Scientist: The target is a flavin reductase from Micromonospora, with this sequence: MSRASRPHLPMRPLWRCRRCGAEWPCQPARLALLVEYRADRTALLIYLSTLMAEAGEQLSQLNGHAAPERLTERFLSWARAR

The starting binder is this antibody Fv: VH: QVQLQESGPGLVKPSETLSLTCTVSGFSIKDYDIHWVRQAPGKGLEWLGVIDYEGDAFYNTPFTSRLTISVDTSKNQFSLKLSSVTAADTAVYYCARSLEISLSHWGQGTLVTVSS VL: EIVLTQSPDFQSVTPKEKVTITCRASQSVSVDLHWYQQKPDQSPKLLIKHASTLQSGIPSRFSGSGSGTDFTLTINSLEAEDAATYYCQQSEDDPWTFGQGTKLEIK

How does it sit?

Colleague: All structures and outcomes here are computed predictions, not measurements. Numbering is sequential along each chain; H: and L: mark the binder's heavy and light chains, and unprefixed residues are the target's.

Acidic binder residues pair with the target's loop arginines Arg6, Arg12, Arg18 and Arg19. CDR-H3 lies against the helix bearing Ala32, Val35 and Glu36, while the light chain covers Tyr37 and Tyr47. This design is the reference until a variant surpasses it.

Scientist: What does H:Ile101Met do?

Colleague: Predicted affinity decreases. The CDR-H3 isoleucine rests against Glu36. Longer methionine may fit poorly, but the variant has no reliable pose to confirm that.

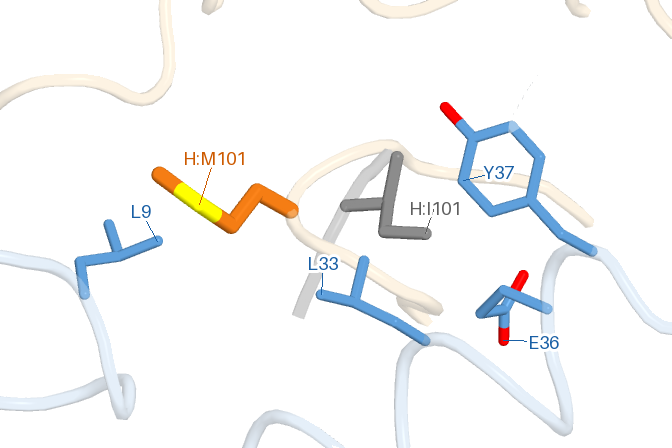
H:Ile101Met overlaid on the reference pose, with the old side chain gray, the new one orange, and target Leu9, Leu33, Glu36 and Tyr37 blue. Dashes in these pictures mark polar contacts in a single prediction; the text goes by what most predictions agree on, which may be fewer bonds.

Scientist: And H:Phe58Asp/L:Glu92Trp?

Colleague: It is inferior by the score. It removes a CDR-H2 ring lying against Arg3 and Arg6, and a CDR-L3 carboxylate paired with Arg12 and Arg18. The new placement is uncertain, and neither change can be blamed alone.

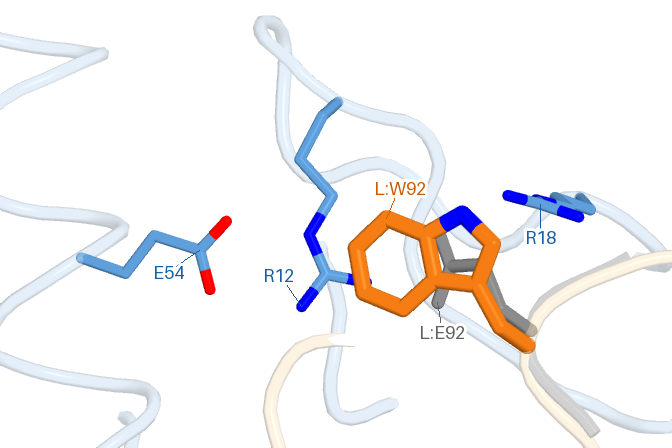
L:Glu92Trp with target Arg12, Arg18 and Glu54.

Scientist: How about H:Glu100Leu?

Colleague: Predicted affinity increases, making this the reference. In CDR-H3, glutamate hydrogen-bonds to the His8 backbone and touches Ala32; leucine nestles among His8, Leu9 and Leu33. This largely nonpolar patch probably prefers a hydrocarbon to a charge. Elsewhere, H:Asp56 and H:Ser102 gain hydrogen bonds, while H:Asp33 loses its salt bridge to Arg6.

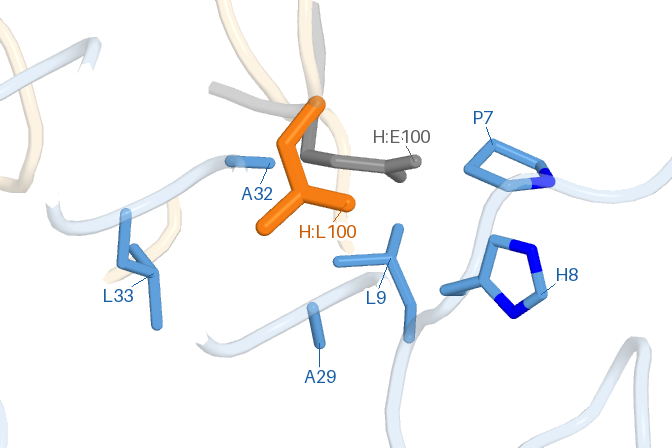
H:Glu100Leu with target His8, Leu9, Ala32 and Leu33.

Scientist: What about H:Tyr32Val/L:Ser30Gly/L:Lys49Arg?

Colleague: That is predicted to be damaging. In the reference, H:Tyr32 grazes Val35, L:Ser30 hydrogen-bonds to Arg12 and Glu54, and framework L:Lys49 bonds to the Glu36 backbone. Losing the serine hydroxyl could matter, but without a dependable pose the cause stays open.

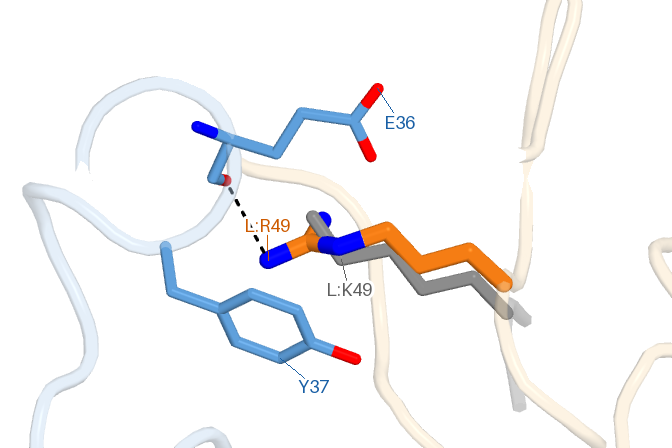
L:Lys49Arg with target Glu36 and Tyr37.

Scientist: How does L:Asp32Glu/L:Glu92Tyr fare?

Colleague: It is far superior by the score and becomes the reference. In CDR-L1, glutamate keeps aspartate's hydrogen bond to Tyr47 and, being one carbon longer, also lies against that residue. L:Tyr92 gives up the salt bridges to Arg12 and Arg18 but stays against Arg12, a plausible partner for an aromatic ring. H:Leu100 also reaches Ala29.

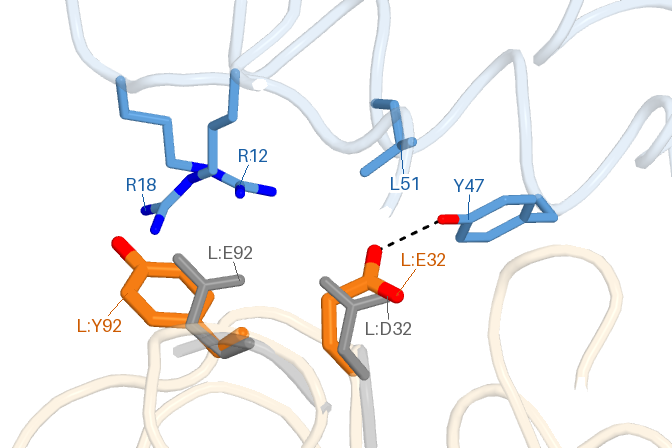
L:Asp32Glu/L:Glu92Tyr with target Arg12, Arg18, Tyr47 and Leu51.

Scientist: And the reversal L:Glu32Asp alone?

Colleague: Predicted affinity decreases. Aspartate forms a salt bridge with Arg12 in place of the Tyr47 contacts. This isolates a contribution from glutamate, probably its reach toward Tyr47.

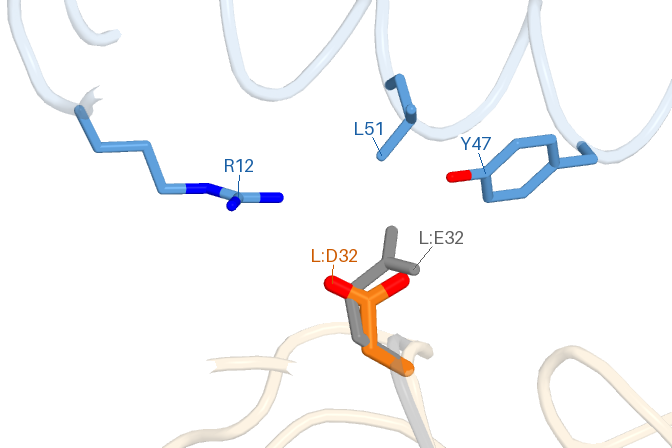
L:Glu32Asp with target Arg12, Tyr47 and Leu51.

Scientist: What comes of H:Ile29Leu/H:Phe58Asp/H:Ile101Pro?

Colleague: It is predicted to be tolerated, and the reference stands. Neither residue at H:29 holds a steady contact. H:Asp58 only brushes Arg3, Ala4 and Arg6, where phenylalanine leans on Arg6, and proline meets Leu9 instead of Glu36. A new salt bridge from L:Lys49 to Glu36 may offset the losses.

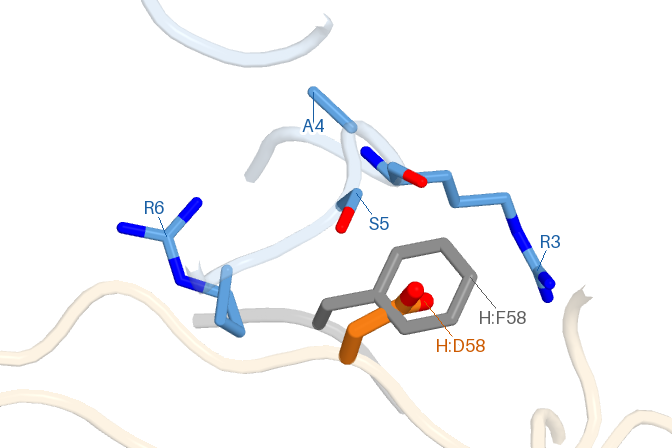
H:Phe58Asp with target Arg3, Ala4, Ser5 and Arg6.

Scientist: And H:Phe58Leu?

Colleague: Predicted affinity is essentially unchanged. Contact shifts from Arg6 to Ser5, suggesting that this target loop does not need an aromatic partner here.

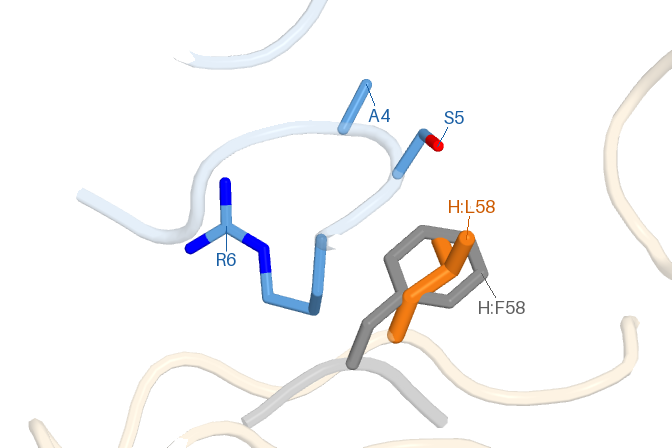
H:Phe58Leu with target Ala4, Ser5 and Arg6.

Scientist: What about H:Asp56Asn/H:Phe58Asp/H:Leu99Pro?

Colleague: It is about level by the score, so it is not kept. H:Asn56 retains the Ser5 contact, and H:58 moves there from Arg6. Proline keeps leucine's contacts with Val35 and Glu36 but loses Ala32. Meanwhile H:Glu54 replaces H:Asp33 as a partner for Arg19.

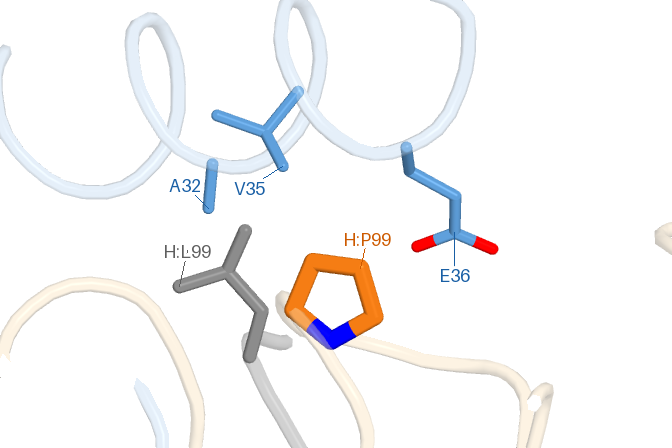
H:Leu99Pro with target Ala32, Val35 and Glu36.

Scientist: What does L:Glu32Phe do?

Colleague: Predicted affinity decreases sharply, and no trustworthy pose emerges. Phenylalanine cannot make glutamate's hydrogen bond to Tyr47 and may crowd the site. Together with the aspartate result, this suggests that both polarity and length matter.

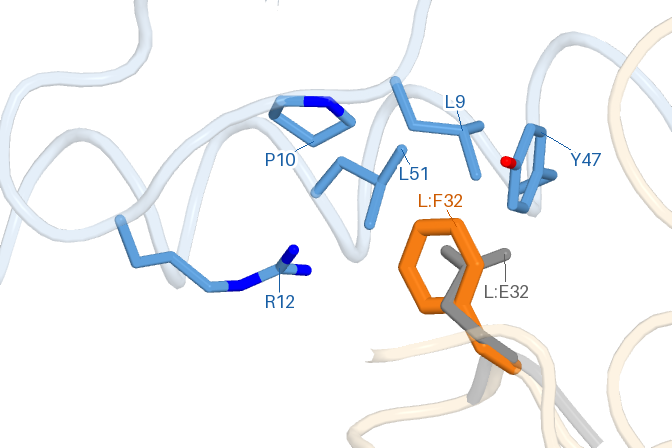
L:Glu32Phe with target Leu9, Arg12, Tyr47 and Leu51.

Scientist: And H:Ala57Gly/L:His50Gly?

Colleague: The pair is predicted to be tolerated, without displacing the reference. Removing the CDR-L2 histidine sacrifices hydrogen bonds and packing with Tyr37 and Tyr47. However, H:Gly57 makes a backbone hydrogen bond with Ala4, where alanine merely skims Ser5, and CDR-H3 gains hydrogen bonds to Glu36. These may compensate.

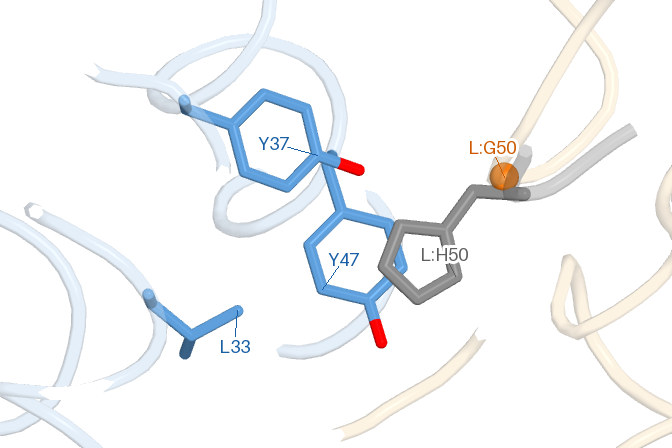
L:His50Gly with target Leu33, Tyr37 and Tyr47.

Scientist: How does H:Ala57Thr/L:Val31Arg/L:Tyr92Leu compare?

Colleague: By the score, it is inferior. Threonine finds no lasting contact, and arginine keeps valine's contact with Thr50 but not Tyr47. Leucine trades tyrosine's packing against Arg12 for a backbone hydrogen bond to Arg18. L:Glu32 also stops packing against Tyr47, so poorer coverage of that ring is one possible cause.

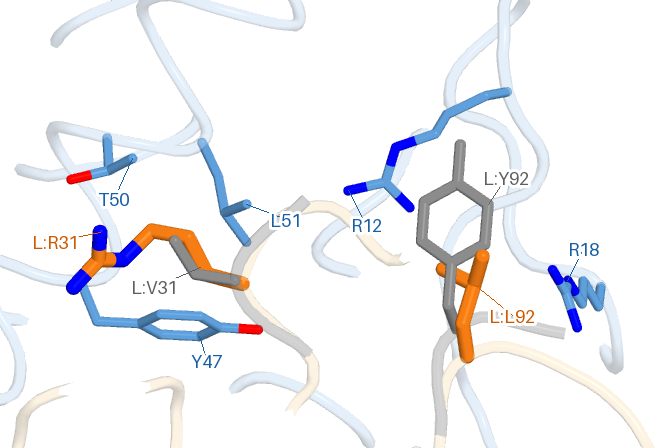
L:Val31Arg/L:Tyr92Leu with target Arg12, Arg18, Tyr47 and Thr50.

Scientist: And H:Asp56Asn by itself?

Colleague: Predicted affinity holds about steady. Both side chains rest against Ser5, so the negative charge seems dispensable.

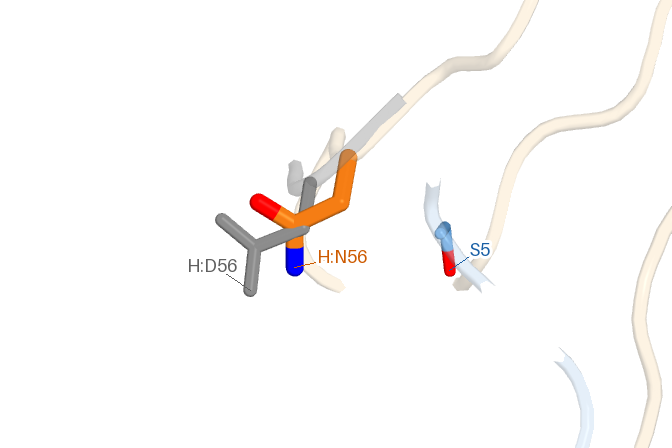
H:Asp56Asn with target Ser5.

Scientist: What about H:Asp56Ala/H:Phe58Asp/L:Ser52Ile?

Colleague: It is predicted to be advantageous, and all three changes enter the reference. H:Ala56 makes a backbone hydrogen bond to Ser5 in place of packing, H:Asp58 gives up Arg6 and just grazes Ser5, and L:Ile52 lightly meets Ile46, where serine has no steady partner. L:Asp94 loses a salt bridge to Arg18. These contacts do not clearly explain the gain.

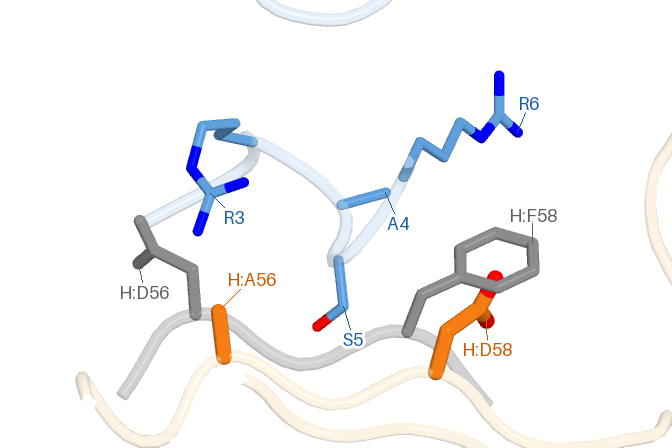
H:Asp56Ala/H:Phe58Asp with target Arg3, Ala4, Ser5 and Arg6.

Scientist: How about H:Asp52Glu/L:His50Leu/L:Thr53Val?

Colleague: That is far inferior by the score, with no reliable placement. In the reference, H:Asp52 pairs with Arg3 and Arg19, L:His50 hydrogen-bonds to Tyr37 and Tyr47, and L:Thr53 touches Tyr37. Since a variant with glycine at L:50 is tolerated, losing histidine's bonds may not be the whole explanation. Leucine's shape, the longer acid or the valine could each contribute.

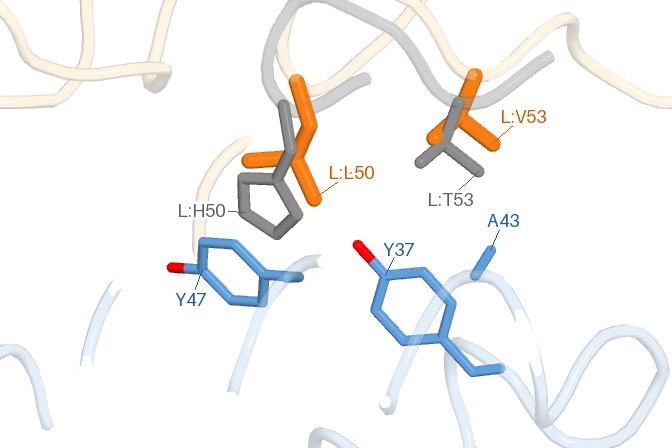
L:His50Leu/L:Thr53Val with target Tyr37, Ala43 and Tyr47.

Scientist: What does H:Ile101Ser do?

Colleague: Predicted affinity increases, and serine joins the reference. Isoleucine's contact with Glu36 gives way to a faint touch on Leu9, so added contact is no explanation. Perhaps a small polar residue is easier to accommodate beside Glu36, which would fit methionine's poor showing and the tolerated variant containing proline.

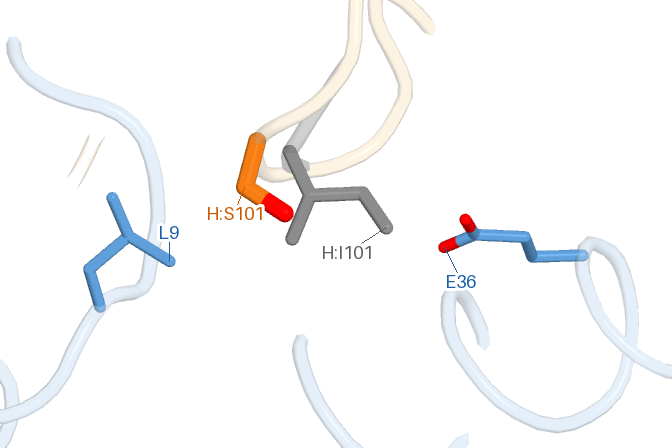
H:Ile101Ser with target Leu9 and Glu36.

Scientist: And H:Asp58Ser/L:Lys49Ile?

Colleague: It is comparable by the score, so the reference stays. Serine exchanges aspartate's Ala4 contact for hydrogen bonds to Arg6 and the Ser5 backbone. Isoleucine still lies against Glu36 and Tyr37 but lacks lysine's salt bridge and hydrogen bond to Glu36. Gains and losses may cancel.

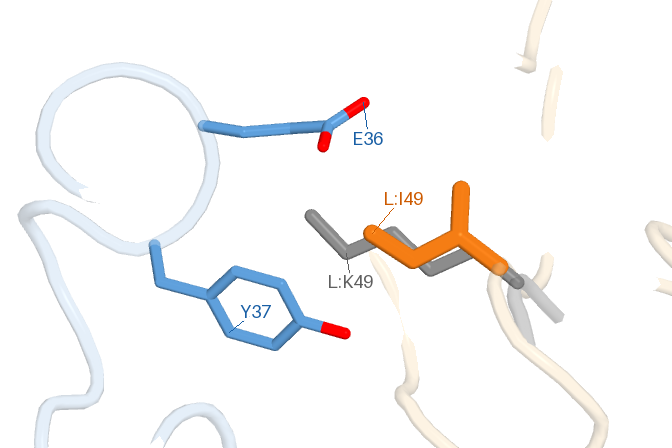
L:Lys49Ile with target Glu36 and Tyr37.

Scientist: Which design ranks highest overall?

Colleague: The one carrying H:Asp56Ala/H:Phe58Asp/H:Glu100Leu/H:Ile101Ser and L:Asp32Glu/L:Ser52Ile/L:Glu92Tyr. It is far superior to the start by the score, and its interface is predicted with confidence. Its sequence is: VH: QVQLQESGPGLVKPSETLSLTCTVSGFSIKDYDIHWVRQAPGKGLEWLGVIDYEGAADYNTPFTSRLTISVDTSKNQFSLKLSSVTAADTAVYYCARSLLSSLSHWGQGTLVTVSS VL: EIVLTQSPDFQSVTPKEKVTITCRASQSVSVELHWYQQKPDQSPKLLIKHAITLQSGIPSRFSGSGSGTDFTLTINSLEAEDAATYYCQQSYDDPWTFGQGTKLEIK

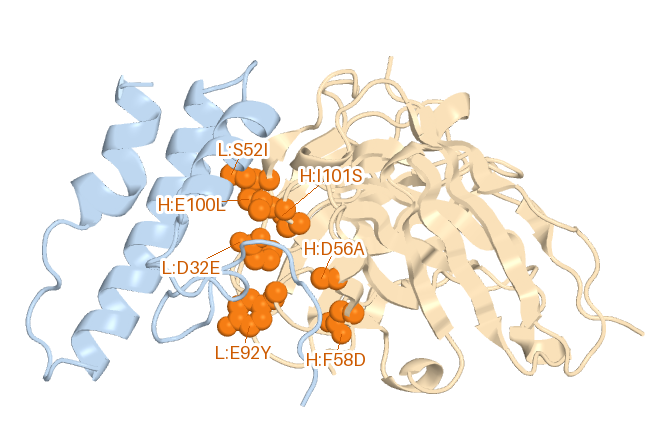
The whole final complex, with the target pale blue, the binder pale orange, and side chains that differ from the start as orange spheres.

Scientist: So what does this target want from a binder?

Colleague: The predictions favor leucine at H:100 for the nonpolar patch around Leu9, Ala29, Ala32 and Leu33, small serine at H:101, and glutamate at L:32 to reach Tyr47. Single changes support each of these. With less certainty, they favor L:Tyr92 against Arg12 and compact, nonpolar L:Val31 against Tyr47 and Thr50.

Around that core, H:Leu99, L:Lys49 and L:His50 cover the helical surface, though each can be replaced in some combination. H:Asp52, L:Asp93 and L:Asp94 supply negative charge for Arg19, Arg18 and Arg6, while H:56 and H:58 accept varied side chains.

The predictions disfavor glutamate at H:100, methionine at H:101, and a shorter acid or phenylalanine at L:32. They also argue for caution when changing several residues around Tyr37, Tyr47 and the arginines at once.